User: Here are the target and a 64-residue minibinder.
Target, the protein component of ribonuclease P from Gammaproteobacteria: MTNNDYKYPKTARLLSSKQFKNVFDFSDKKIHQPHLMTFIKKNELKNARLGLAITKKKVPTAVARNNLKRLIREDFRICNKNLGNVDIVFIVKKPIKEISDNELKKQIKVIFNKIMSYKV
Starting binder: DDFDFDFNPEDDDELLDSILKRVGPNSRVGKLIRMYRALKRRGIVSEELFAAILLAYPAALADQ

A model of the two together, with the target as the first chain:
């Protein structure tokens, strides 16, 4: 097993359809950007959890999907201590094939900044 | 591969029923569930349709 679990451990991940639906159904806040959207729900744990729901329809290539996941997880890791006890689900609401990594990073950063402001 | 969550077609009835109850059978999501289940009864399990259902569901809730 690689060290991947230590960088993004299972305890920081939403892994089941049931967990995702719980966040969708009972979210406390929804944050929109032009191409990305998040659902945020307070949890009863001691850490934030991240779920990623990225479809082939919105992000056709595996390379692009993996790149988007990497960008989101990077900011999640950096912000972790300041996110509070929340479950976070990202979705892609609009196709992203013609936007740059810099634009994706900008939208992701805006979302995480708003999450950190919300947990107060 | 497109999702961080597990896909389990042998244990999805409760989940799909709860979504269907929330959105109604005549909604876009409800029609997707009906299509998924119709194919499943014929032995055709579509992970892409299941994903479409789960991801269209929060979009249906976003405006409520």
């Amino acid at each position: 097993m690689t060290n991947n679990d230590y960088k993004y451990p299972k305890t920081a991940r939403l892994l089941s359809s049931k967990q995702f639906k719980n966040v969708f159904d009972f979210s406390d806040k929804k944050i929109h950007q032009p191409h990305l959207m998040t659902f945020i729900k307070k949890n009863e744990l001691k850490n934030a959890r991240l779920g990623l729901a990225i479809t082939k329809k919105k992000v056709p290539t595996a390379v692009a999907r993996n790149n988007l996941k990497r960008l989101i997880r990077e900011d999640f890791r950096i912000c972790n201590k300041n996110l509070g006890n929340v479950d976070i689900v990202f979705i892609v609401k609009k196709p992203i094939k013609e936007i740059s990594d810099n634009e994706l990073k900008k939208q992701i950063k805006v979302i995480f900044n708003k999450i950190m402001s919300y947990k107060v | 591969d497109d999702f961080d969550f597990d896909f389990n077609p042998e244990d999805d009835d409760e989940l799909l029923d709860s979504i269907l109850k929330r959105v109604g059978p005549n909604s876009r999501v409800g029609k997707l569930i009906r299509m998924y289940r119709a194919l499943k009864r014929r032995g055709i399990v579509s992970e892409e349709l299941f994903a479409a259902i789960l991801l269209a569901y929060p979009a249906a809730l976003a405006d409520q």
What is the site like?

Model: The target offers hydrophobic side chains, including F20, F24, M37 and F39, a loop running from L52 to K57, and basic residues such as K21, R65, K69 and R73. All structures and outcomes here are computed, not measured. Each variant is compared with the parent sequence, the best design so far. The starting binder has no reliable placement on the target.

User: Is Y57F, in binder helix 3, an improvement?

Model: No, it is a predicted step backward. The ring loses its hydroxyl, but neither design docks convincingly, so contacts cannot explain why.

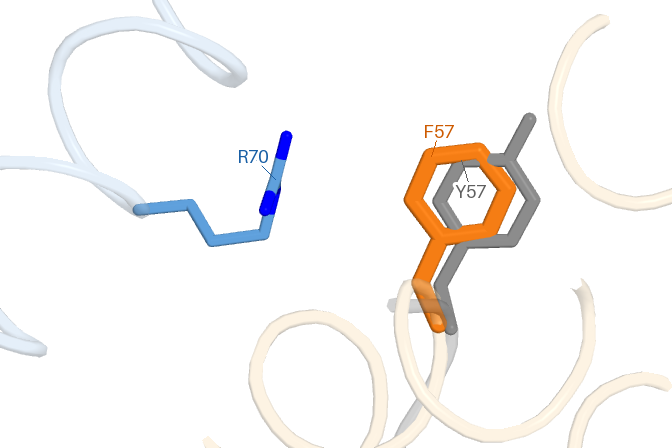
Y57F near target R70, with the old binder laid onto the new pose; the old side chain is gray, the new one orange and target residues blue. Only one of the repeated predictions is pictured each time, with dashes for its possible hydrogen bonds; a bond that most other predictions lack is treated as absent in the text.

User: Does Y57N make the binder stick better?

Model: No, predicted binding worsens. A small amide replaces the aromatic ring, and the placement remains uncertain. Y57 stays.

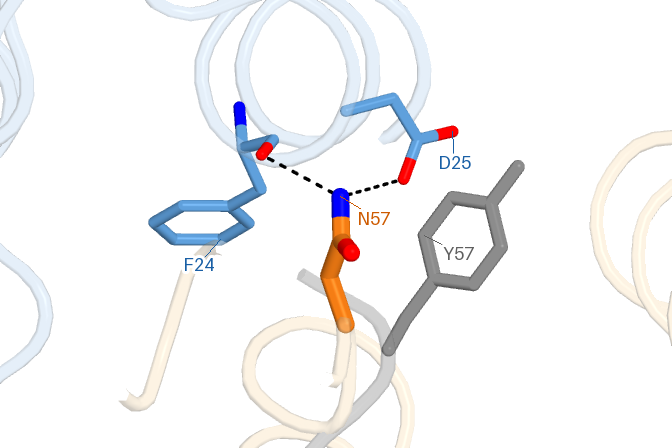
Y57N near target F24 and D25, with the old binder laid onto the new pose.

User: Should I expect S18A, in helix 1, to change binding?

Model: Yes, expect a change for the worse. Alanine suits helices but lacks serine's hydrogen-bonding hydroxyl. Without a dependable pose, the cause is unclear.

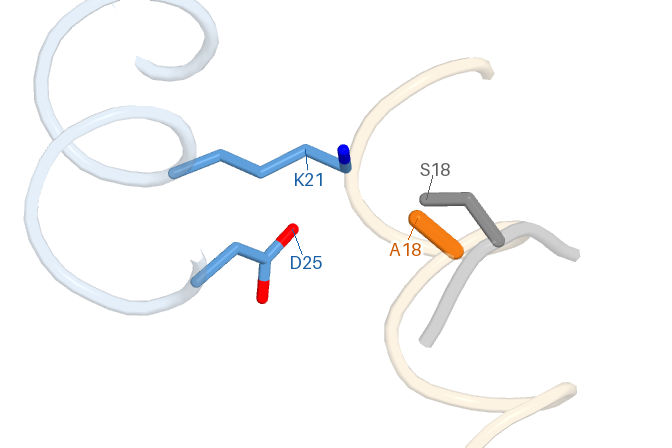
S18A with target K21 and D25.

User: Is P58D worth synthesizing for tighter binding?

Model: No, it is predicted to bind worse. It trades a proline in helix 3 for a negative charge, and there is still no trustworthy interface to interpret.

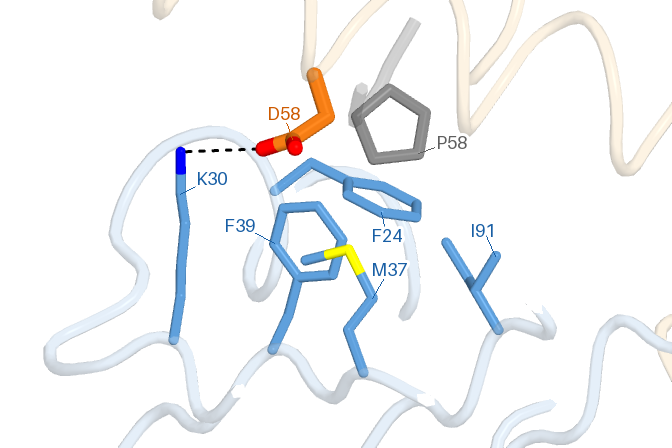
P58D with target F24, K30, M37, F39 and I91.

User: Is binding preserved with L54M?

Model: Preserved and improved, by prediction. The binder now takes a defined position, with M54 in helix 3 resting against target S17. Unbranched, flexible methionine may fit this surface more easily than leucine. L54M enters the parent sequence.

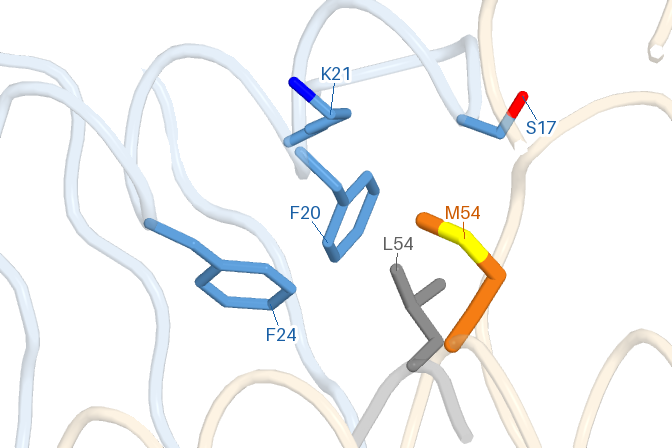
L54M with target S17, F20, K21 and F24.

User: Does E48D gain or lose affinity?

Model: Neither; predicted affinity is conserved. This helix 3 residue keeps its charge and has no lasting target contact at either length. E48 stays.

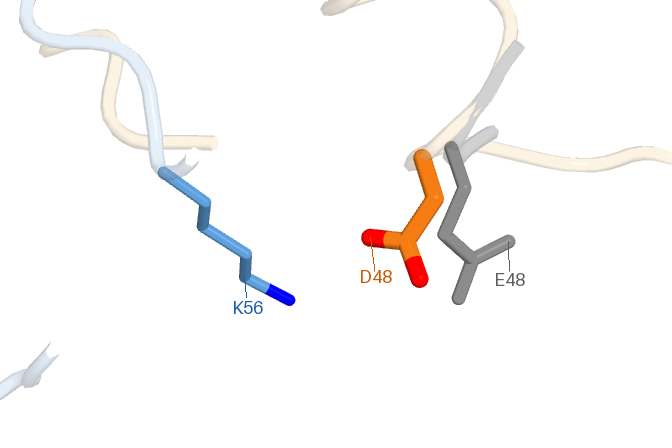
E48D with target K56.

User: Is M54F an improvement?

Model: No, it is a computed step backward. Methionine lies against target S17, whereas with phenylalanine the binder's placement becomes uncertain. A rigid ring may be too bulky here.

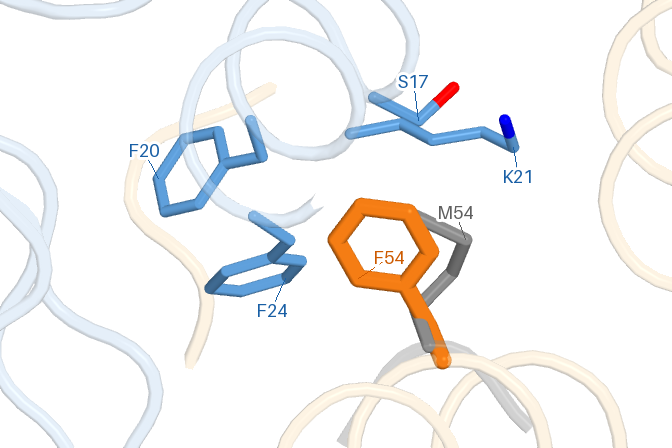
M54F with target S17, F20, K21 and F24.

User: Does P58G make the binder stick better?

Model: Yes, predicted binding improves greatly. Proline sits against target F24, F39 and I91, which glycine only grazes. However, binder M54 now reaches target K21, and binder A62 meets target F39. Removing the side chain may let helix 3 settle against the target, which the larger, charged aspartate might not allow. P58G is carried forward.

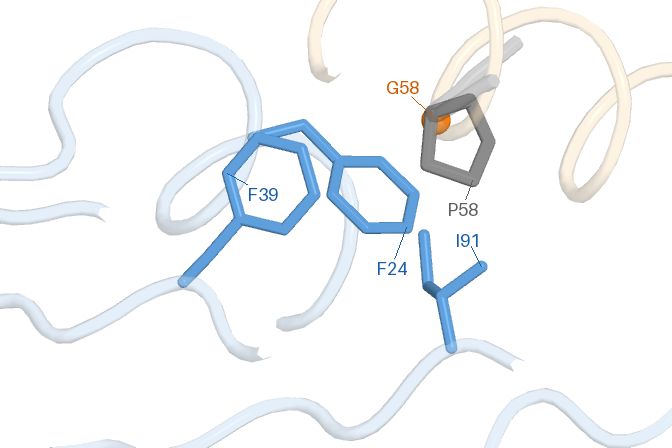
P58G with target F24, F39 and I91.

User: Should I expect L61F to leave binding intact?

Model: No, expect it to weaken. Leucine in helix 3 contacts both target F24 and F39. Phenylalanine keeps F24 and a backbone hydrogen bond to target K30, but loses F39. Binder A62 also loses F39, and binder D2 its salt bridge to target K69. New contacts with target D25 and H32 apparently do not compensate, suggesting leucine fits this aromatic patch better.

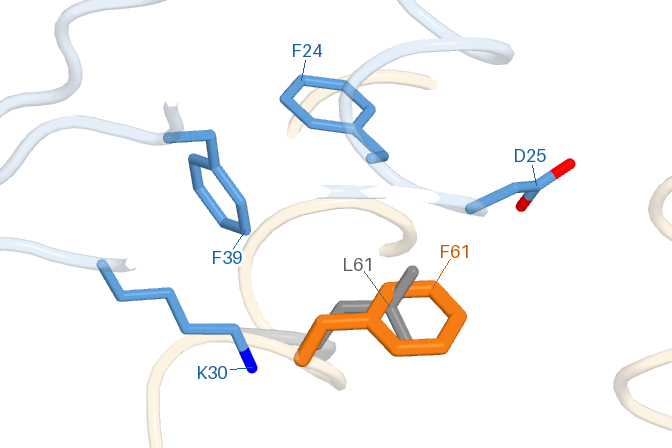
L61F with target F24, D25, K30 and F39.

User: Is M54I worth synthesizing?

Model: No, the prediction is weaker binding. Methionine spans target S17 and K21, while the shorter, branched isoleucine reaches only S17. Binder D2 also stops resting against target K69. Reach may matter in this parent sequence, which keeps M54.

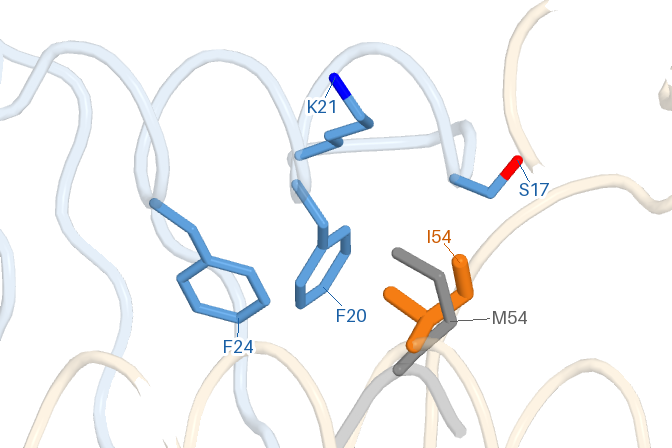
M54I with target S17, F20, K21 and F24.

User: Is binding preserved with L55I?

Model: Yes, essentially preserved in the model. Both isomers lean from helix 3 onto target A53 and T55, so this spot seems to tolerate either hydrophobic shape. L55 stays.

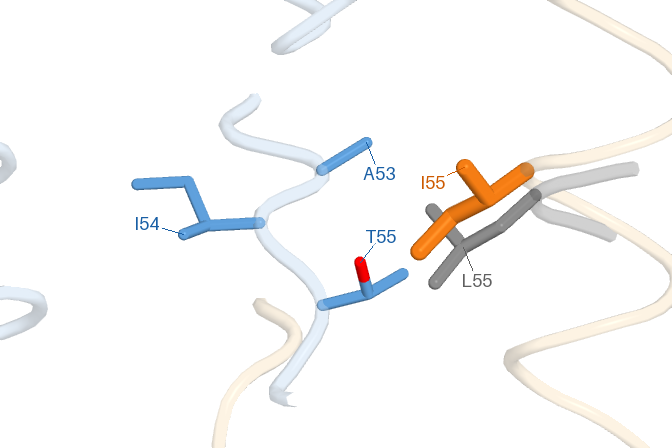
L55I with target A53, I54 and T55.

User: Does F3W gain or lose affinity?

Model: It gains predicted affinity. Phenylalanine in the binder's N-terminal loop has no persistent contact, and tryptophan only brushes target L52 and A53. Its neighbors gain hydrogen bonds, though: D1's backbone to target K69, D4's backbone to that of target L52, and D6 to the backbone of target S17. The larger ring may help seat the loop, outweighing lost helix contacts with target K18 and K21. F3W joins the parent sequence.

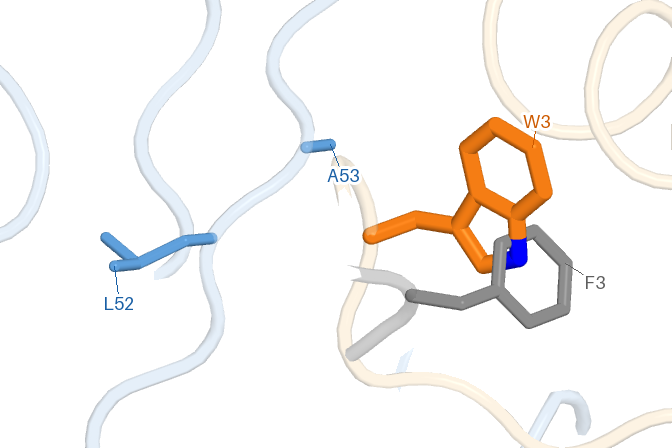
F3W with target L52 and A53.

User: Is F5L together with L55Q an improvement?

Model: No, it is a large predicted step backward. Binder L5 keeps phenylalanine's contacts with target S17 and F20 and adds S16. Binder Q55 gives up target A53 but hydrogen-bonds to target T55 and V92. Meanwhile, binder D2 loses its backbone pairing with target I54 and its salt bridge to K69, and binder D4 leaves target F20. A loosened N-terminal loop may be the cost, but neither mutation can be singled out.

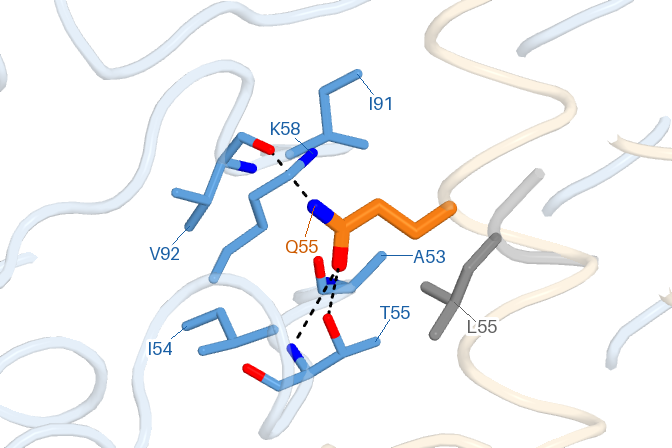
L55Q with target A53, I54, T55, K58, I91 and V92.

User: Does L55E alone make the binder stick better?

Model: No, modelled binding worsens. Glutamate keeps target T55 and forms a salt bridge with K58, but loses A53. Despite some gains elsewhere, binder D2 and D4 lose their backbone pairing with target I54 and L52. A hydrophobic residue here may support that pairing, which would fit both isoleucine and glutamine.

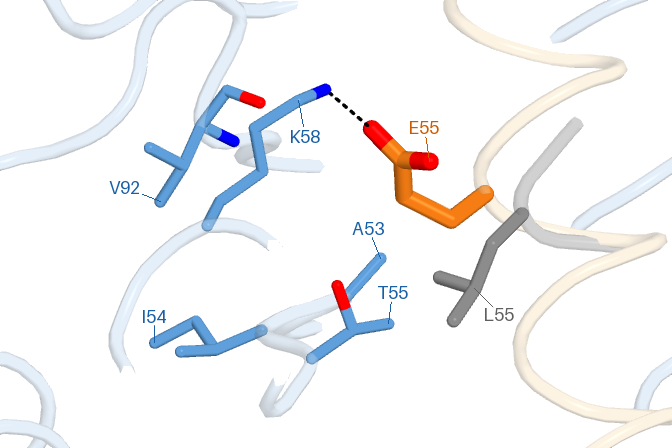
L55E with target A53, I54, T55, K58 and V92.

User: Should I expect Y57W with A62S to change binding?

Model: Yes, expect it to become much worse. In the parent sequence, Y57 lies against target K21, F24 and D25 and hydrogen-bonds to D25, while A62 contacts target M37 and F39. The variant no longer docks reliably. Tryptophan may crowd its site, or serine may be too polar for its hydrophobic neighbors; the pairing leaves this unresolved.

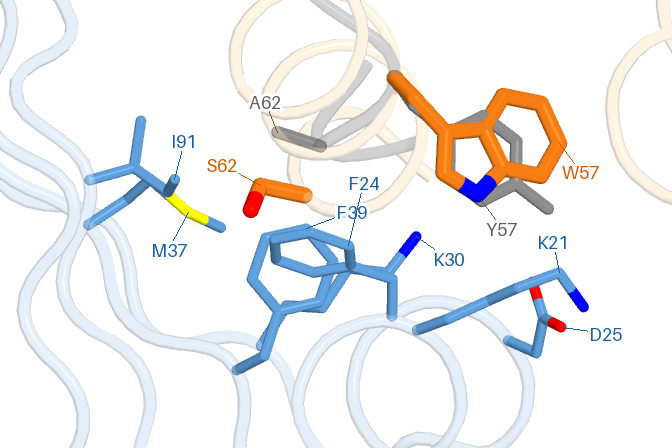
Y57W and A62S near target K21, F24, D25, M37 and F39, with the variant laid onto the earlier design's pose.

User: Is D11E with M54I worth synthesizing?

Model: Yes, likely worth it, as predicted binding improves. Binder loop residue 11 has no stable target contact before or after, and binder residue 54 touches target S17 either way. Binder W3 settles onto target A53, while binder D6 loses a hydrogen bond to target S17 and binder L55 leaves target T55. These shifts do not clearly explain the gain. M54I alone fared worse earlier, but methionine then also reached target K21, so neither mutation can take sole credit. Both are carried forward.

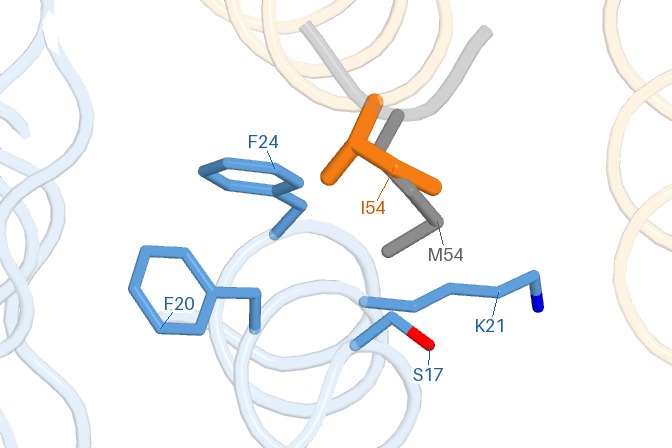
M54I with target S17, F20, K21 and F24.

User: Is binding preserved with F5P and E48D?

Model: No, predicted binding is sharply reduced. Binder F5 covers target S16, S17, F20 and A53, whereas proline merely skims target L15, S16 and S17. Binder D2 loses its backbone pairing with target I54 and exchanges target R65 for R73 as a salt-bridge partner. Shortening binder E48 removes only a faint contact with target K56. Since E48D alone was neutral in an earlier parent sequence, losing the ring and stiffening the loop is the likelier cause.

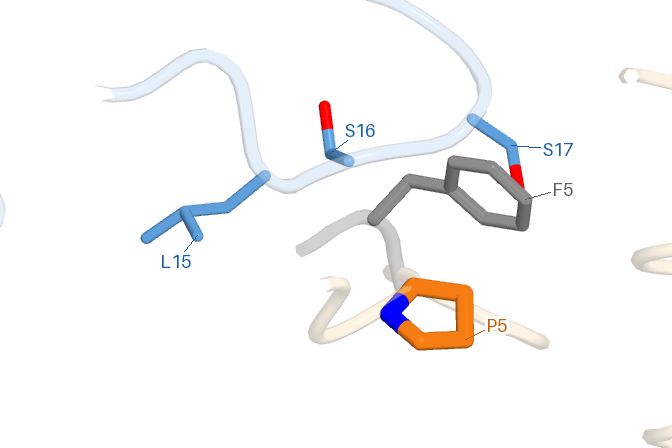
F5P near target L15, S16 and S17, with the old binder laid onto the new pose.

User: Which design is best overall?

Model: The one carrying F3W, D11E, L54I and P58G relative to the start. It is predicted to bind far better than the starting binder, with a confidently modelled interface.
Final binder: DDWDFDFNPEEDDELLDSILKRVGPNSRVGKLIRMYRALKRRGIVSEELFAAIILAYGAALADQ

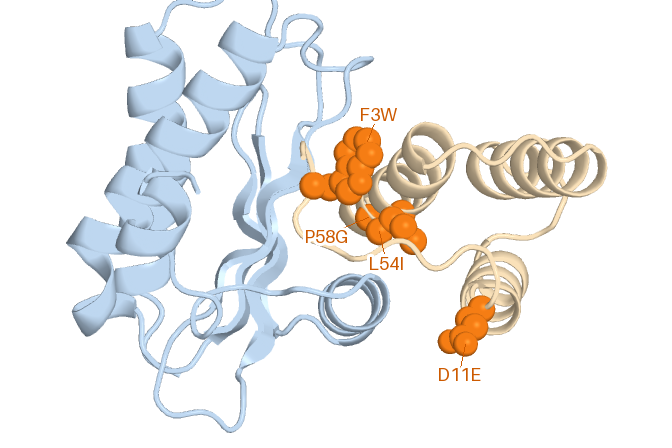
The final complex, with the target pale blue, the binder pale orange and side chains that differ from the start as orange spheres.

User: What does this target want from a binder?

Model: The predictions favor an acidic, aromatic N-terminal loop working with a hydrophobic face on helix 3. In the loop, D2 and D4 pair with the backbone of target I54 and L52, and their carboxylates meet target R65, K69 and R73. Large rings suit binder positions 3 and 5, against target A53 and F20. Helix 1 adds contacts with target K21 and a salt bridge from R22 to target D25.

On helix 3, they favor methionine or, depending on context, isoleucine at 54, and leucine or isoleucine at 55. Tyrosine at 57 supplies a ring for target F24 and a hydroxyl for D25. Glycine at 58, leucine at 61 and alanine at 62 suit the patch around target F24, M37 and F39.

They disfavor phenylalanine at 54 or 61, proline or aspartate at 58, glutamate at 55, alanine at 18, replacing Y57, and probably proline at 5. Above all, they argue against gaining a local contact at the expense of the loop's backbone pairing.